Student: The target is a nucleoside 2-deoxyribosyltransferase-like protein from unclassified Dolichocephalovirinae.

Target sequence: MRRKTLHVTPPKRVERPEDDRRPSIFLAGTIDMGLSQDWQAIARRSLEGAASVIYNPRRPDWDSSWEQRLDNMEFREQVNWEMDMIQASDLVFIHFEGDSKSPITLGELYWMLATRPEQVVVSCAPQFWRRGNVEVMCDRIGVPLHTDLYDALDHLHSRL

Starting minibinder: WKFFDDDDDDDDRKKRIKLFFKLMKELFKEFEDPDDPDIQEALFYIYMKFDKFIRDFKDEEKQ

Co-folded model of the target and the binder:
């Protein structure tokens, strides 16, 4: 019987249990409600039982009317949660959807390539507008780049 | 990770962090569009997200 994977969304802060040797995984990437499939749900289903914790920044109760300002507590909590959980996670899975600009995800990729390149798995659709930049940077640092979400998830599984 | 097989780990990490600064500066320039509020929101989000890491790096350099 496989131990259940903990699915954690903001603002919850749950650490990997000390007695669970499976890695924790942060799902970084495109959150595009209008065009992309819920790739986070696909990844979550794929990783069930194989990861100790999945940190998913896509929360069901997000209110798009919230002001994105320093004095908005929900916004600040979300931003801080994301950075704290990226740092706490054992692995970060980064996925770029083809029809998005994803500047936040690009920043997260650059940060991971600079600081923790051995703990990142990168999936980038061939239509992503900066695919070439992602490809060159991953190659320069020695991080494999996957074109297909499912191939990237297969590679992530090989690391578990 | 050591890309150039340098003997000084602090220098390698500092070089990678400085590369991050350069890439973020380029990203901000590339997305700069004062007439697009969606882009401005994204840039502000990025600033908020990495501000703490940038400050922590600067504090480490002072030691």
């Amino acid at each position: 019987m496989r131990r259940k994977t903990l699915h954690v969304t903001p603002p919850k802060r749950v650490e990997r249990p000390e007695d669970d040797r499976r890695p924790s995984i942060f799902l970084a990437g495109t959150i595009d409600m209008g065009l992309s499939q819920d790739w986070q749900a696909i990844a979550r289903r794929s990783l069930e039982g194989a990861a100790s914790v999945i940190y998913n920044p896509r929360r069901p109760d997000w209110d798009s009317s919230w002001e994105q300002r320093l004095d908005n507590m929900e916004f600040r909590e979300q931003v801080n949660w994301e950075m704290d959980m990226i740092q706490a996670s054992d692995l970060v899975f980064i996925h770029f959807e083809g029809d998005s600009k994803s500047p936040i995800t690009l920043g997260e990729l650059y940060w991971m390539l600079a600081t923790r390149p051995e703990q990142v798995v990168v999936s980038c659709a061939p239509q992503f507008w900066r695919r070439g930049n992602v490809e060159v940077m991953c190659d320069r640092i020695g991080v494999p780049l996957h074109t297909d979400l499912y191939d990237a998830l297969d590679h992530l599984h090989s690391r578990l | 990770w050591k890309f150039f097989d340098d003997d000084d780990d602090d220098d390698d990490r500092k070089k990678r962090i400085k590369l991050f600064f350069k890439l973020m500066k380029e990203l901000f320039k590339e997305f700069e569009d004062p007439d697009d509020p969606d882009i401005q929101e994204a840039l502000f989000y990025i600033y908020m997200k990495f501000d703490k890491f940038i400050r922590d790096f600067k504090d480490e350099e002072k030691q």

Tutor: All structures and outcomes here are computed predictions about the binding interface, not measurements.

Student: What does F20Y do to the binder?

Tutor: It underperforms in silico. F20, on the binder's first helix, lies against the target's Y110 and W111. Tyrosine adds a hydroxyl that may be costly to bury there, but the design has no reliable pose to confirm that.

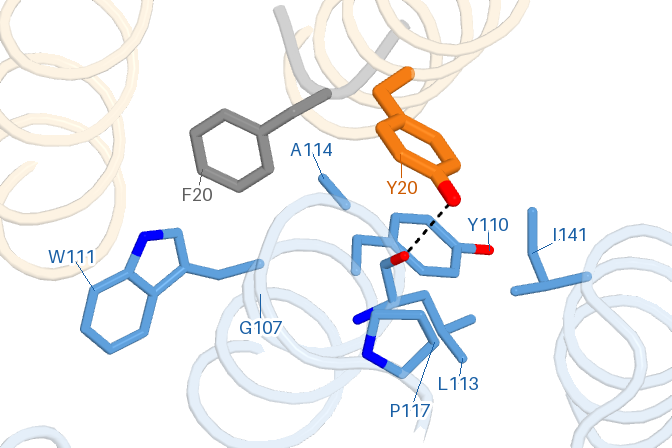
F20Y near target Y110 and W111, with the old side chain gray, the new one orange and target residues blue. Throughout, dashed lines are the polar contacts of just the one model drawn; the discussion ignores those that don't recur across predictions.

Student: And A42D+K49R, on the second helix?

Tutor: The prediction is essentially unchanged, so the parent sequence stays. A42 touches the target's P103, while K49 forms salt bridges with its E82 and E108. Arginine keeps the positive charge, but the design's placement is too uncertain to say whether those bridges survive.

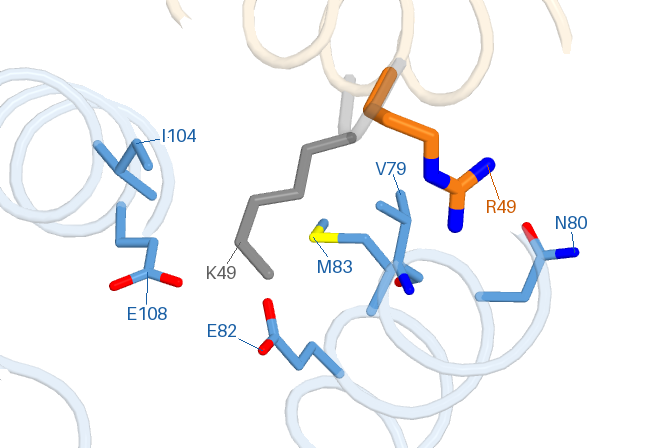
K49R laid onto the parent's pose, near target E82, M83 and E108.

Student: What about Y45E+I46L+F53W?

Tutor: A large predicted gain, and this becomes the parent sequence. E45 keeps the tyrosine's contacts with target F75, V79 and I104, but trades a hydrogen bond to E82 for a nearby like charge. L46 keeps target I104 and lets go of P103. W53 stays on target W111, exchanging M83 and Q87 for T115. Elsewhere, binder R16 gains a hydrogen bond to the target's L113 backbone. The larger ring at 53 may help, but no change can be credited separately.

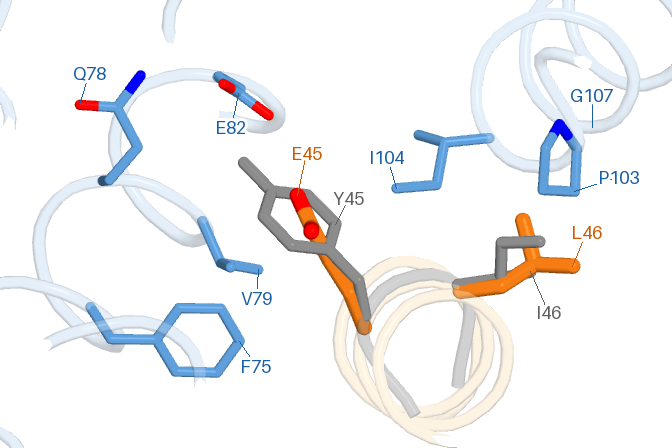
Y45E and I46L near target F75, V79, E82 and I104.

Student: How does L27Y fare?

Tutor: It underperforms by a wide margin in silico. L27, on the first helix, rests on the target's L106. A bulky ring with a polar tip may not fit this hydrophobic spot, though the design's pose is unresolved.

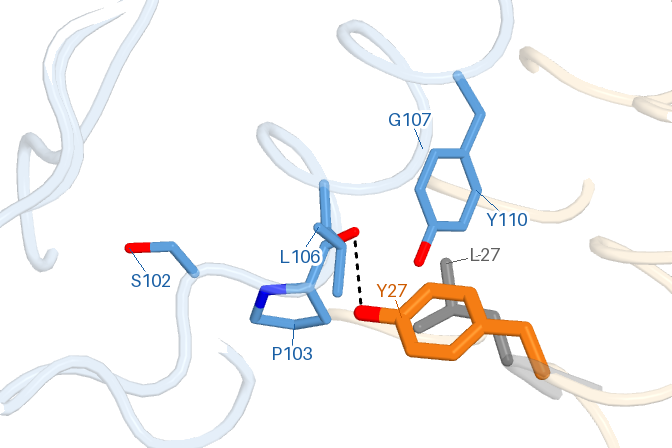
L27Y near target P103, L106 and Y110.

Student: And F20L+L27F?

Tutor: A large predicted loss, without a dependable pose. The changes remove the ring lying against target Y110, W111 and A114 and put one beside L106. Both positions stay hydrophobic, so shape probably matters, though either change could be responsible.

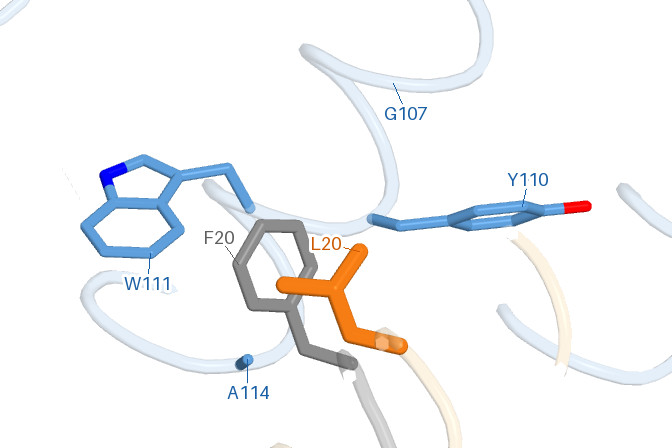
F20L near target Y110, W111 and A114.

Student: What happens with F31H?

Tutor: The predicted loss is large. F31 sits against the target's K101, P103 and W129. Histidine is smaller and more polar, and plausibly covers the proline and tryptophan rings less well, but its position cannot be modelled confidently.

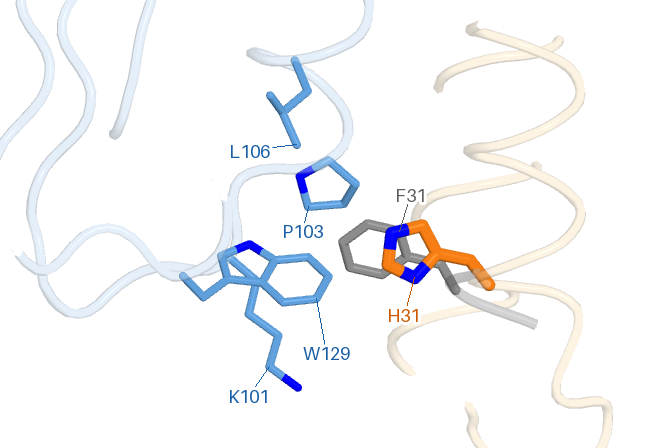
F31H near target K101, P103 and W129.

Student: What about F20Y+E41K+F44L?

Tutor: It falls far below the parent sequence in silico. Y20 still meets target Y110, W111 and A114, and L44 still meets F75. K41 removes a like charge near the target's E67, but only grazes E67 and F75. These contacts don't explain the loss, although F20Y also underperforms alone.

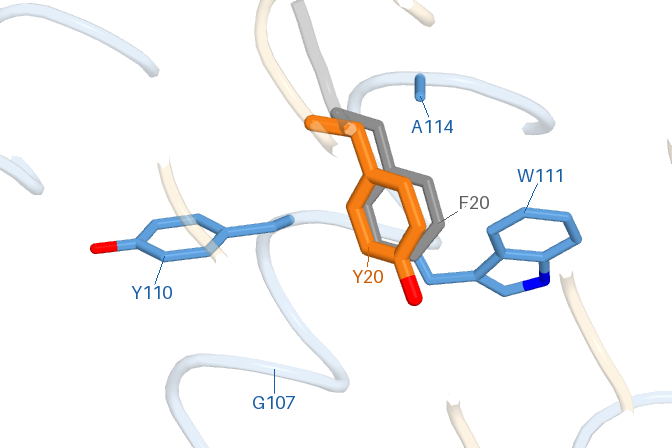
F20Y near target G107, Y110, W111 and A114.

Student: And F50R+W53Y?

Tutor: A large predicted loss. F50 covers the target's M83, G107, E108 and W111, whereas R50 finds no lasting partner, even with acidic E108 in that patch. Y53 keeps target W111 but loses T115, and binder R16 loses its bond to the L113 backbone. Reduced hydrophobic cover is a likely cause.

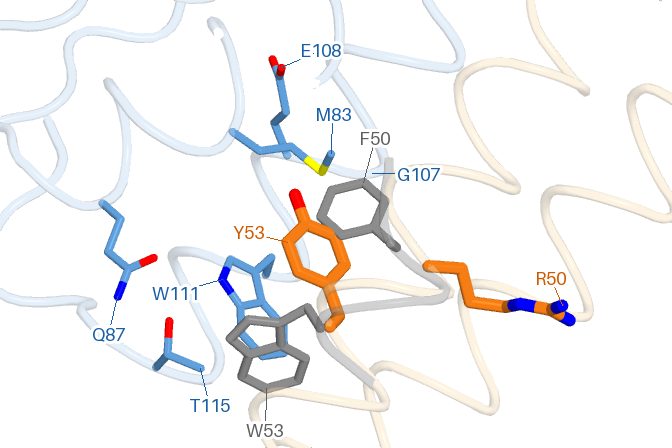
F50R and W53Y near target M83, E108, W111 and T115.

Student: How about F20Y+E41K, with F44 left alone?

Tutor: This also underperforms heavily in silico, and its pose is uncertain. So F44L is not needed for a loss. Replacing the negative charge near target E67 evidently cannot rescue a design with tyrosine against Y110 and W111, though E41K's own effect remains unknown.

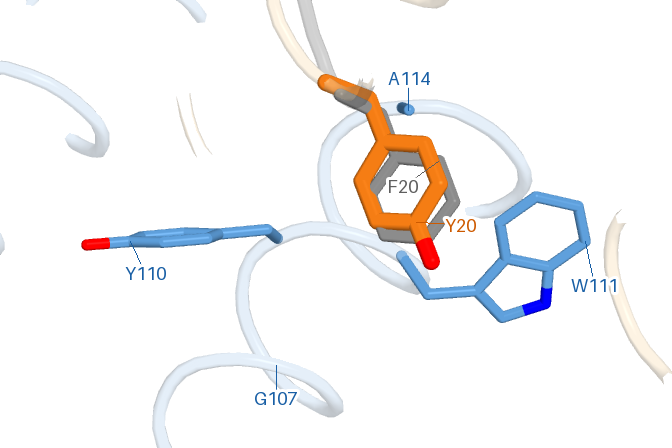
F20Y beside target Y110, W111 and A114.

Student: What does R16H do?

Tutor: It brings a large predicted loss. R16, on the first helix, hydrogen-bonds to the backbone of target L113 and A114 and touches A114, P117 and I141. Histidine keeps only the packing with A114 and I141. It seems too short to reach the backbone carbonyls that arginine can serve.

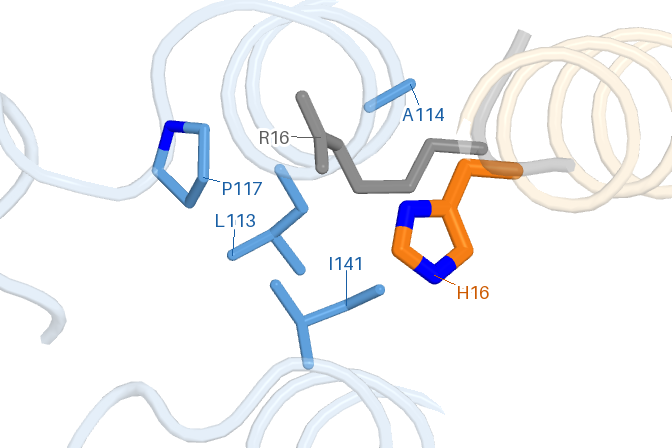
R16H near target L113, A114, P117 and I141.

Student: And M24Q+A42E+F44P?

Tutor: The design underperforms in silico. M24 rests on the target's G107, while the more polar Q24 only brushes G107 and Y110. E42 makes fuller contact with target P103 and I104, and P44 still touches F75, but proline can distort a helix. Binder R16 also loses its bond to the L113 backbone. The causes cannot be separated.

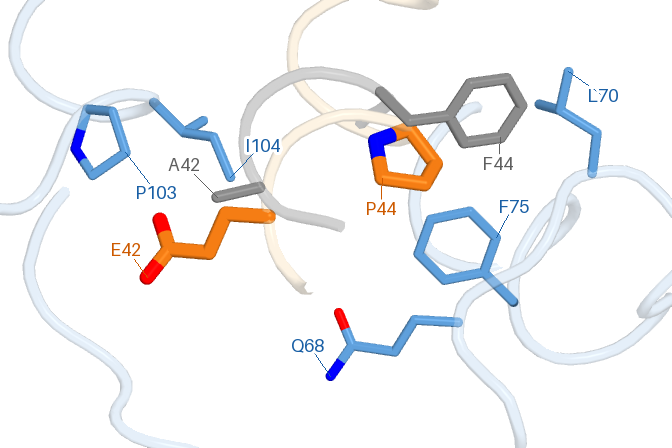
A42E and F44P near target F75, P103 and I104.

Student: What about R16E+E41L+F50Y?

Tutor: A large predicted loss, with no trustworthy pose. Glutamate cannot donate R16's hydrogen bonds to the target backbone. L41 removes the like charge near target E67, and Y50 adds a hydroxyl around M83 and W111. R16E is a reasonable suspect given R16H, but it is not isolated.

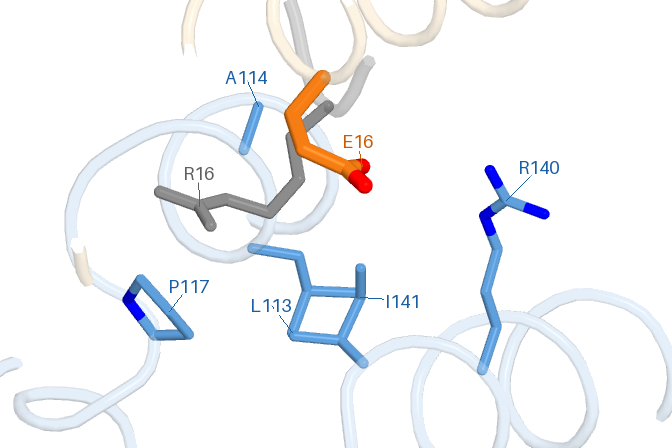
R16E near target L113, A114 and I141.

Student: And K49R by itself?

Tutor: It underperforms the parent sequence in silico. Arginine keeps the salt bridges to target E82 and E108 and the contacts with V79, M83 and I104. It loses packing against E108, and binder R16 leaves target I141, while small contacts appear elsewhere. The contacts offer no clear explanation, and the earlier parent tolerates this change alongside A42D.

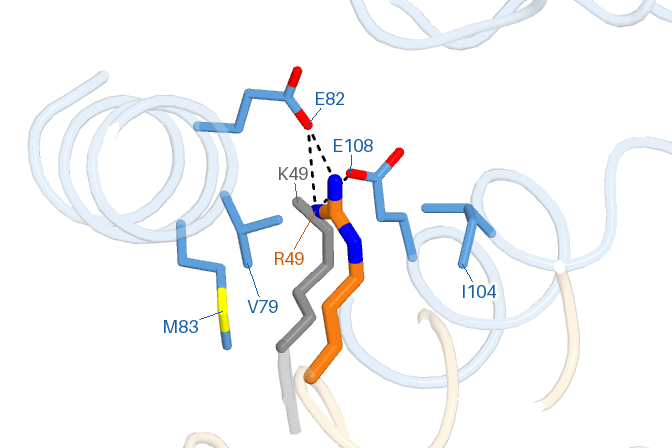
K49R near target V79, E82, I104 and E108.

Student: How does R16W+K49F+F50M do?

Tutor: It suffers a large predicted loss and cannot be placed reliably. The changes remove the arginine that bonds to the target backbone, the lysine that pairs with target E82 and E108, and the ring against W111. Hydrophobic bulk probably cannot replace those polar interactions.

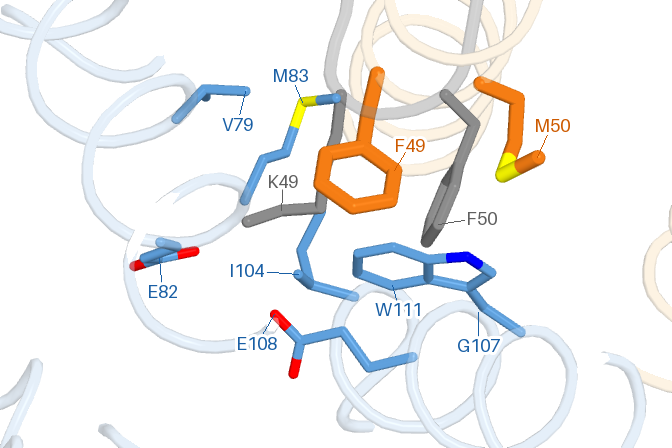
K49F and F50M near target E82, M83, E108 and W111.

Student: What about F44D?

Tutor: It outperforms in silico and becomes the parent sequence. F44 leans on the target's F75, which aspartate hardly reaches. Meanwhile, binder I39 gains contact with target K101, A42 settles on I104, and L46 moves from I104 to P103. Shedding the ring may let the second helix sit better, though the contacts don't establish why.

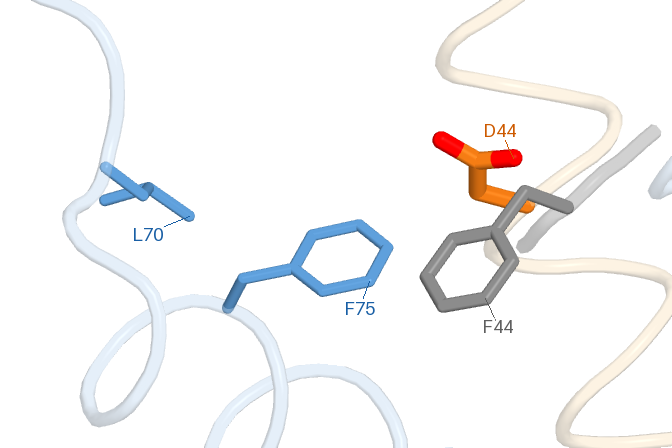
F44D near target L70 and F75.

Student: And K52R+D56I?

Tutor: A predicted gain, and both changes carry forward. K52 touches the target's M83; R52 keeps that contact and adds a salt bridge to D84. D56 has no stable partner, whereas I56 lies against target W111. Binder F57 also joins W111 and T115, and W53 reaches M83. Charge pairing and wider hydrophobic cover could both contribute.

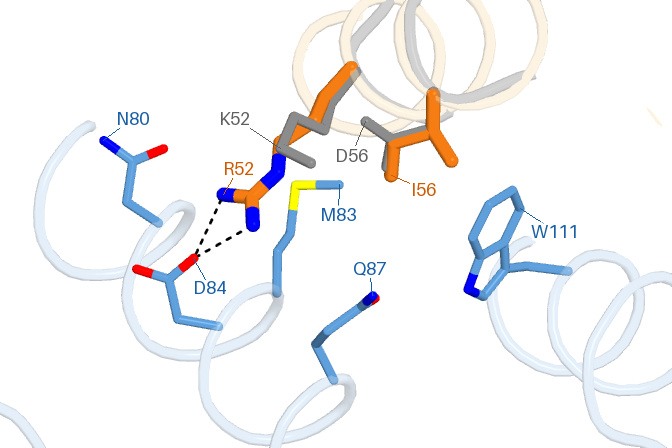
K52R and D56I near target M83, D84 and W111.

Student: What does A42D do on this parent sequence?

Tutor: It comes out about level in silico and is not kept. A42 touches target I104, and aspartate adds P103, while binder W53 loses target M83. The position seems to tolerate a charge without profiting from it.

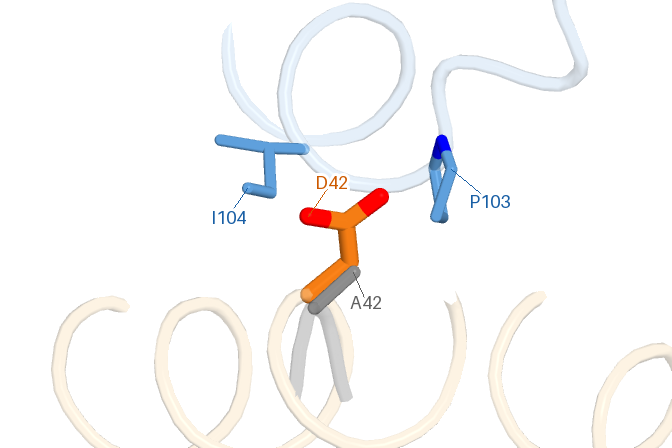
A42D near target P103 and I104.

Student: Which design is best overall?

Tutor: The one carrying F44D+Y45E+I46L+K52R+F53W+D56I. It far outperforms the start in silico, and its interface is confidently predicted.

Final sequence: WKFFDDDDDDDDRKKRIKLFFKLMKELFKEFEDPDDPDIQEALDELYMKFDRWIRIFKDEEKQ

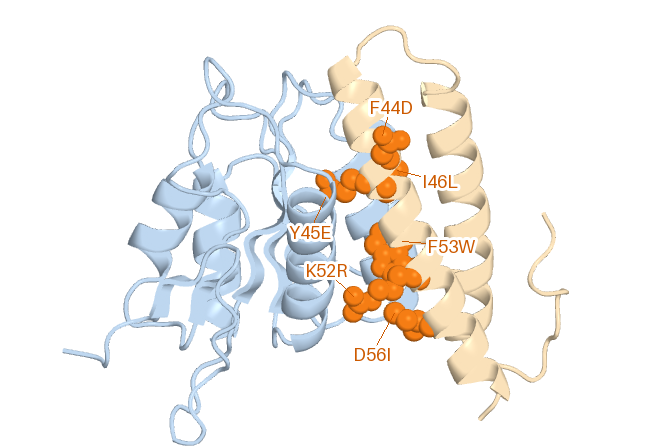
The final complex, with the target pale blue, the binder pale orange and side chains that differ from the start as orange spheres.

Student: So what does this target want from a binder?

Tutor: The predictions favor hydrophobic cover around the target's P103, L106, Y110 and W111, with well-placed positive side chains alongside. On the binder's first helix, they favor arginine at 16 for the target's L113 and A114 backbone, phenylalanine at 20 against Y110 and W111, leucine at 27 against L106, and phenylalanine at 31 against P103 and W129.

On the second helix, they favor lysine at 49 for target E82 and E108, and a small acidic residue over phenylalanine at 44. Arginine at 52 for target D84, with tryptophan at 53 and isoleucine at 56 against W111, is supported only in combinations, as are E45 and L46. Every design replacing F50 loses, but always with other changes, and in the final model W53 covers much of its former patch.

The predictions discourage a short side chain like histidine at 16, more polar rings at 20 and 31, aromatic bulk at 27, and assuming that a similar residue or an extra contact will improve the fit.